User: The target is bL9, a protein of the large ribosomal subunit from Phycisphaerae, possibly just one domain of it.

Target sequence: MPRIKLLLKESVKHVGKVGDVVEVSAGYARNYLIPHDLAVEPTPANIKKIEARRQEIERQEREKRAQQEALIKQLVGVEVTLERKTNEQGHLYGAVSATDIAKALQAQGFAIEPDEIILPGRLDHVDTYLAQVRFAEDLSAEVKVWVAPDAESKAAMEAARKAREQQPPPSQG

Starting nanobody: QLQLVESGGGLVQAGGSMRLSCAASRNIGNFTMGWHRQAPGKQRELVAKIAFDVAWLADSVKGRFTISRDNTKNTVYLQMNSLKVEDTAVYYCAAGSSWGGKAYWGQGTQVTVSS

The two are predicted to dock like this:
């Protein structure tokens, strides 16, 4: 079956990257690529225009990567502390989320989004954890996350201890 | 590196008590400290941990065991009371113990509870 050549305006998964001239079925072109504004005819004018766009996208990606590399270096040794309500054994009533960690990092001036944070598991106890900030498989840093009891939980633990100390000794017998 | 050395294990009769110690080669305030045990033929299990002076104990030992630490001696303790035969195991001290990442382990101390 004859296929047609199209110039991609955007990267399309399993088809090609922006600026590629690809051969596809006429049906795929007519029913998907063209209606979604993902490809155009590979005329000389269109090729020149899309090449400039490709180069600009590549420049922006290099700048973004450089910014992420700088951020990863700044994250070395960074720690966050999250205070949470807990029981006497340090079990949290709700686990710490990637959103909670992102907010703590943002409060320290790091532009990190929750979807860039990989947790080691469920953070539901008073403990020290290592979370990973990842922008790419080869671009990540570990952040130590301290999960500590909040002031209310500490006060409740202290009050419970004082109450036990004031109880009369249990009688024998 | 951090080195951990357990001591205090041995033979004890059921119903008895024993205190295990874990001496660290340097300051332990920057770690969650824990005790694990491994009975013959079984997987190693977390028994107790301590972080920010908050103790956690496994259900199997809750009410019988206590974990504490002495920052001036860089030492963590496991006080074991009302010991049962099922508590027989090698007990290991660990730093960074209960979740992923790097963990430091001691070589273990044998605890044997006889009926």

What is the site like?

Model: It consists mostly of strands and loops. Target V126, W146, A148 and P149 offer a nonpolar surface to the binder's CDR2, while target D127 and T128 supply polar partners. Numbering runs sequentially along each chain, without an antibody scheme. All structures and outcomes here come from comparing computed predictions, not from measurements.

User: How should F31K rank against the starting design?

Model: Below it in predicted binding. Binder F31, in CDR1, only grazes target T128, yet with lysine the nanobody has no reliable placement. The aromatic ring may help shape the loop.

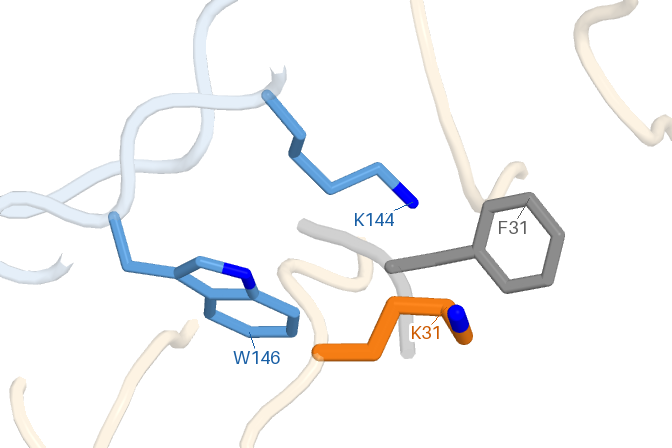
Binder F31K near target K144 and W146, with the old side chain gray, the new one orange and target residues blue. These views use one predicted model apiece and draw its polar contacts as dashes; a bond that most other predictions lack is treated as absent in the text.

User: Does A51D compromise binding?

Model: Yes, it is predicted to. Binder A51, in CDR2, rests against target V126, and the aspartate variant finds no clear fit. A negative charge probably suits neither that valine nor the acidic target D127 beside it.

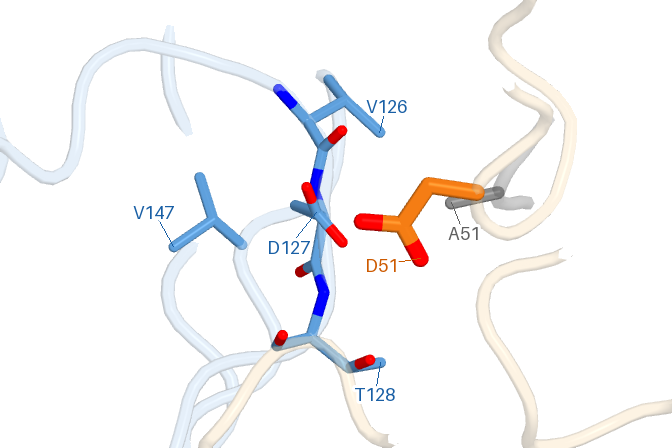
Binder A51D, laid onto the earlier design's pose, with target V126, D127, T128 and V147.

User: Would you keep V54A or drop it?

Model: Drop it; predicted binding suffers. Binder V54, in CDR2, nestles against target V126, P149 and M157. Alanine leaves the docking uncertain, plausibly because it is too small to fill that nonpolar space.

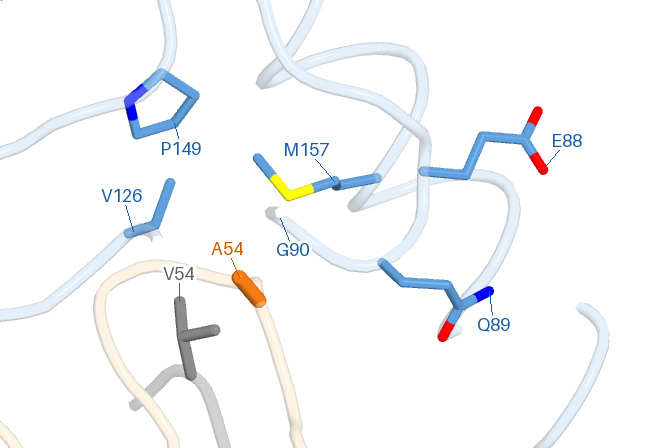
Binder V54A with target residues including Q89, V126, P149 and M157.

User: Where does N30L rank?

Model: Below the start in the predictions. Binder N30, in CDR1, lies against target W146. Leucine might seem a natural partner for that ring, but no dependable complex emerges, suggesting that asparagine's shape or polarity matters.

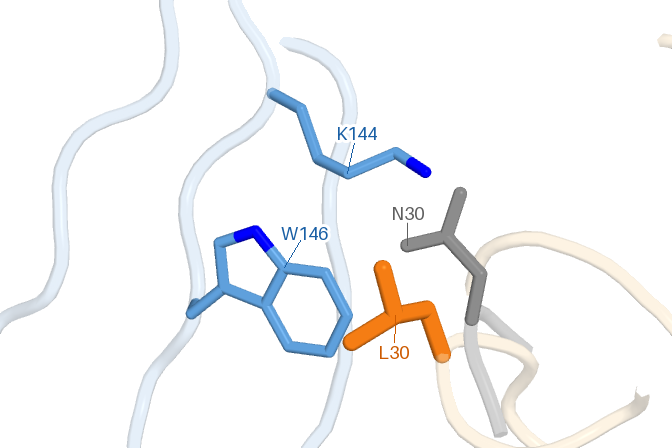
Binder N30L, laid onto the earlier design's pose, with target K144 and W146.

User: Does G29M compromise binding?

Model: No, predicted binding about matches the start, which remains the working design. Glycine and methionine at this CDR1 position both merely brush target W146, so the added side chain appears to find little to grip.

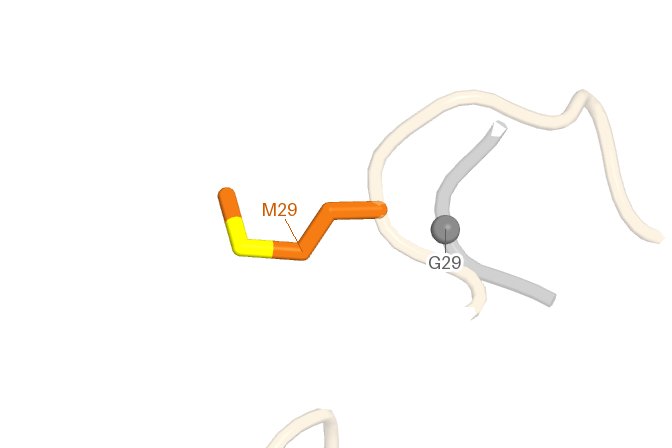
Close-up of binder G29M.

User: Would you keep W56N or drop it?

Model: Drop it; binding is expected to weaken. Binder W56, in CDR2, lightly touches target Q89 and H125, and the asparagine variant cannot be placed with confidence. Such faint contacts do not explain the loss.

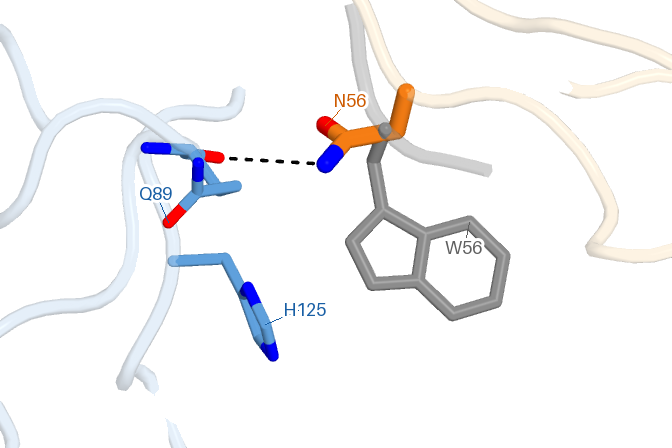
Binder W56N with target Q89 and H125.

User: How should K102P rank against the working design?

Model: Below it in modelled binding. Binder K102, in CDR3, has no consistent target partner, and proline leaves the complex uncertain. Proline restricts the backbone, so the effect may come through loop shape.

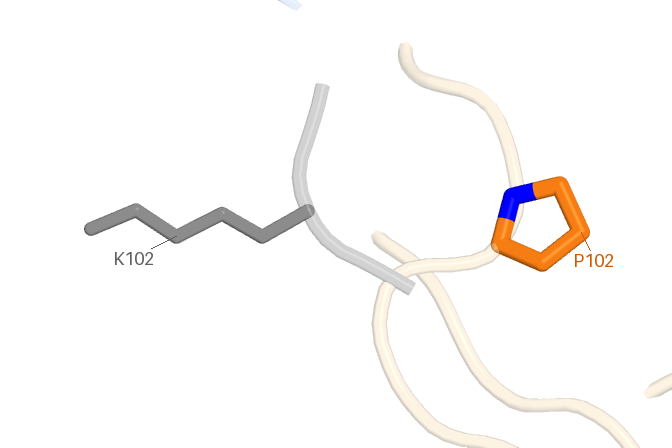
Binder K102P, laid onto the earlier design's pose.

User: Does A55L compromise binding?

Model: Yes, according to the prediction. Binder A55, in CDR2, just reaches target Q89, while leucine gives no convincing arrangement. There may be too little room for a larger side chain.

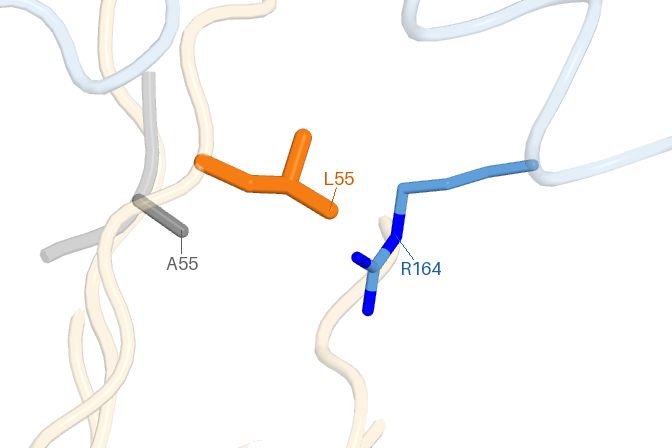
Binder A55L with target R164.

User: Keep or drop T32R?

Model: Either way; predicted binding hardly shifts, and the working design retains threonine. Binder T32, in CDR1, hydrogen-bonds to target D127 and T128, including the latter's backbone. Arginine still lies against D127 but trades those bonds for a salt bridge to it, and binder A51 loses its packing against target V126. The gain and losses seem to cancel.

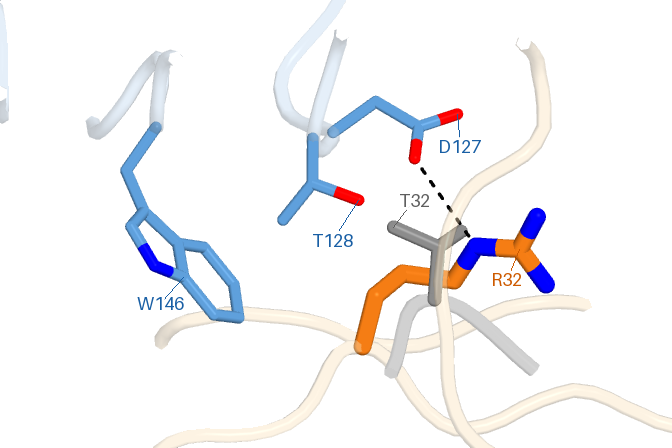
Binder T32R with target D127, T128 and W146.

User: Where does F52E rank?

Model: Below the working design in computed binding. Binder F52, in CDR2, covers target V126, W146 and A148. Glutamate yields no trustworthy placement, probably because a charged group is a poor replacement for a ring on this hydrophobic patch.

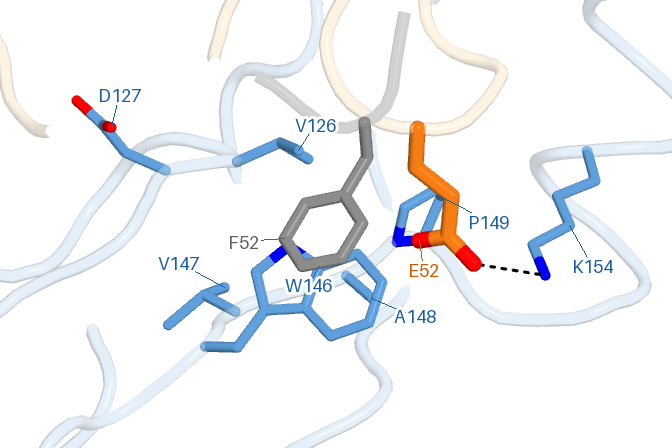
Binder F52E with target residues including V126, W146, A148 and P149.

User: Does W99L compromise binding?

Model: No, it is a predicted improvement and joins the working design. In CDR3, binder W99 leans on target D127 and Y129. Leucine keeps Y129 and exchanges D127 for target P120 and G121. The smaller nonpolar side chain may fit more comfortably against that loop.

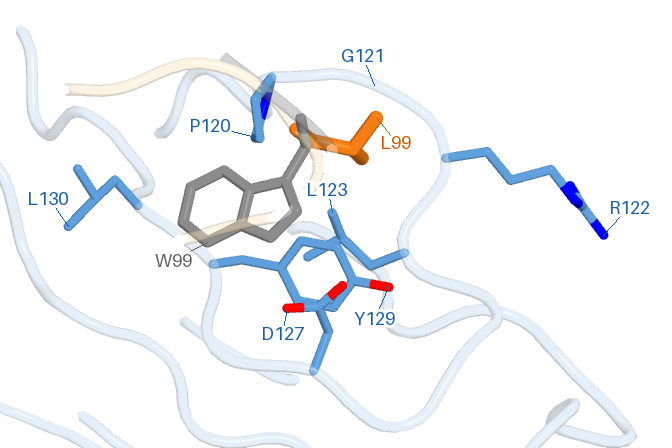
Binder W99L with target residues including P120, G121, D127 and Y129.

User: On top of W99L, would you keep I28L or drop it?

Model: Keep it; predicted binding improves, making I28L/W99L the working design. Neither residue at this CDR1 position holds a contact with the target, but the neighbours shift. Binder F31 now packs against target T128, K144 and W146. Binder N30 gives up its packing with W146 and its backbone hydrogen bond to K144, and binder S97 loses a hydrogen bond to the T128 backbone. Leucine seems to act indirectly, bringing the F31 ring into play.

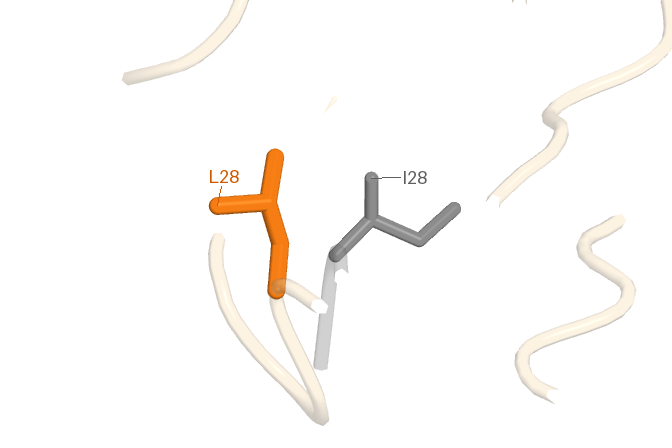
Close-up of binder I28L.

User: How should N30Q rank against that design?

Model: Far below it in predicted binding. Binder N30 now only skims target T128 and W146. Glutamine settles against W146 and binder S97 regains its bond to the T128 backbone, but binder F31 loses its packing with target T128, K144 and W146. The longer side chain apparently displaces a more useful neighbour.

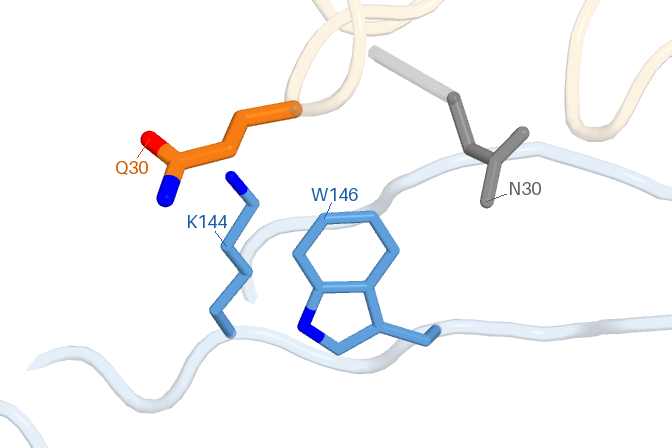
Binder N30Q, with the old binder laid onto the new pose, beside target K144 and W146.

User: Does T32I compromise binding?

Model: Yes, the predicted loss is large. Binder T32 hydrogen-bonds to target D127 and T128, whereas the isoleucine variant has no reliable docking. Isoleucine lacks the hydroxyl and, unlike arginine, offers no salt bridge in return, which likely explains the difference.

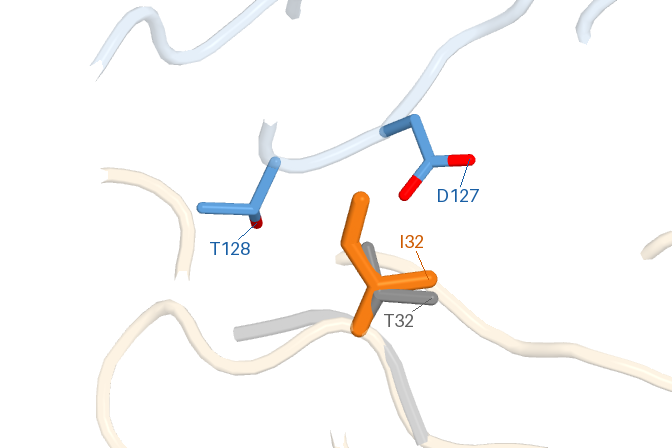
Binder T32I, laid onto the earlier design's pose, with target D127 and T128.

User: Keep or drop N30I?

Model: Drop it; modelled binding suffers badly. Binder N30 has only glancing contact with target T128 and W146, yet isoleucine leaves the binding geometry unresolved. With leucine and glutamine also losing, the compact asparagine may be supporting CDR1's shape.

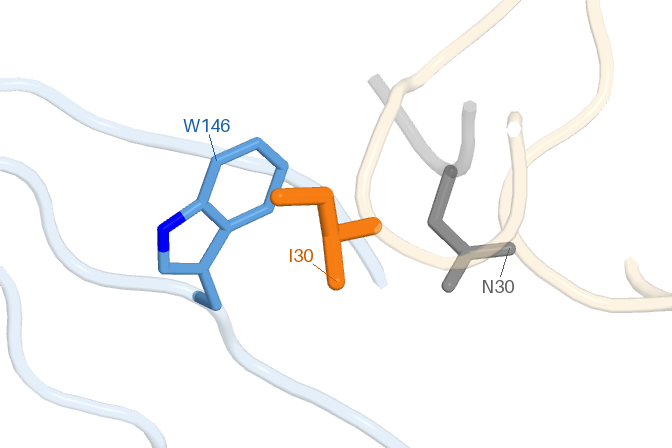
Binder N30I with target W146.

User: Where does K102P rank when made on I28L/W99L?

Model: Above the working design in predicted binding, so it is carried forward. Binder K102 grazes target L130, and proline has no lasting target contact, so contacts do not explain the gain. The same substitution loses on the starting design; perhaps a stiffer CDR3 helps only once one or both of the other substitutions are present.

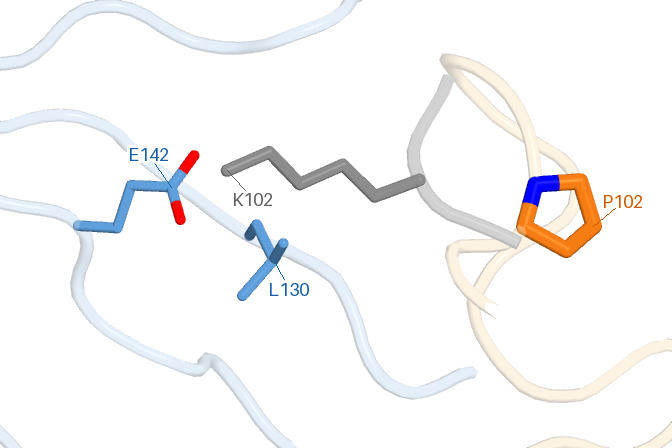
Binder K102P with target L130 and E142.

User: Does L99W compromise binding relative to I28L/W99L/K102P?

Model: Yes, severely in the prediction, so leucine stays. Both side chains lie against target P120, G121 and Y129, so the partners alone do not account for it. Both trials at this position favor leucine, possibly because tryptophan's bulk fits less well.

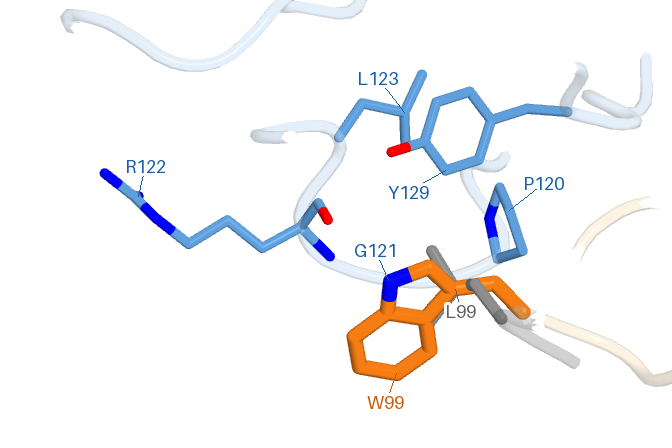
Binder L99W with target residues including P120, G121 and Y129.

User: Which design ranks highest overall?

Model: I28L/W99L/K102P. It is predicted to bind far better than the start, with moderate confidence in the modelled interface.

Its sequence: QLQLVESGGGLVQAGGSMRLSCAASRNLGNFTMGWHRQAPGKQRELVAKIAFDVAWLADSVKGRFTISRDNTKNTVYLQMNSLKVEDTAVYYCAAGSSLGGPAYWGQGTQVTVSS

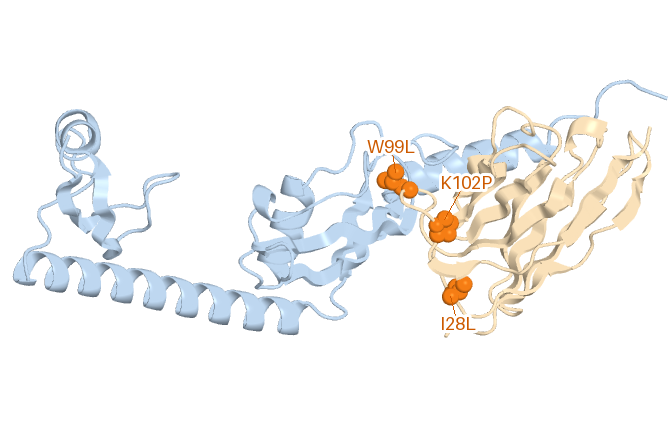
The whole final complex, with the target pale blue, the binder pale orange and the I28L/W99L/K102P side chains as orange spheres.

User: What does this target want from a binder?

Model: The predictions favor nonpolar packing around a polar anchor. That anchor is target D127, which takes a salt bridge from binder K49 and hydrogen bonds from binder T32 and S97, with T32 also bonding to target T128. Arginine is tolerated at binder position 32, but isoleucine is strongly disfavored.

In the binder's CDR2, they favor small A51, aromatic F52 and branched V54 over the patch around target V126 and P149, with small A55 and bulky W56 near target Q89. In CDR1, the ring of binder F31 covers target T128, K144 and W146, apparently helped by binder L28 and N30. In CDR3, binder L99 suits target P120, G121 and Y129, and binder P102 is favored alongside L28 and L99.

They argue against lysine at binder position 31, acids at 51 or 52, shrinking 54 or 56, enlarging 55, tryptophan at 99, and leucine, isoleucine or glutamine at 30.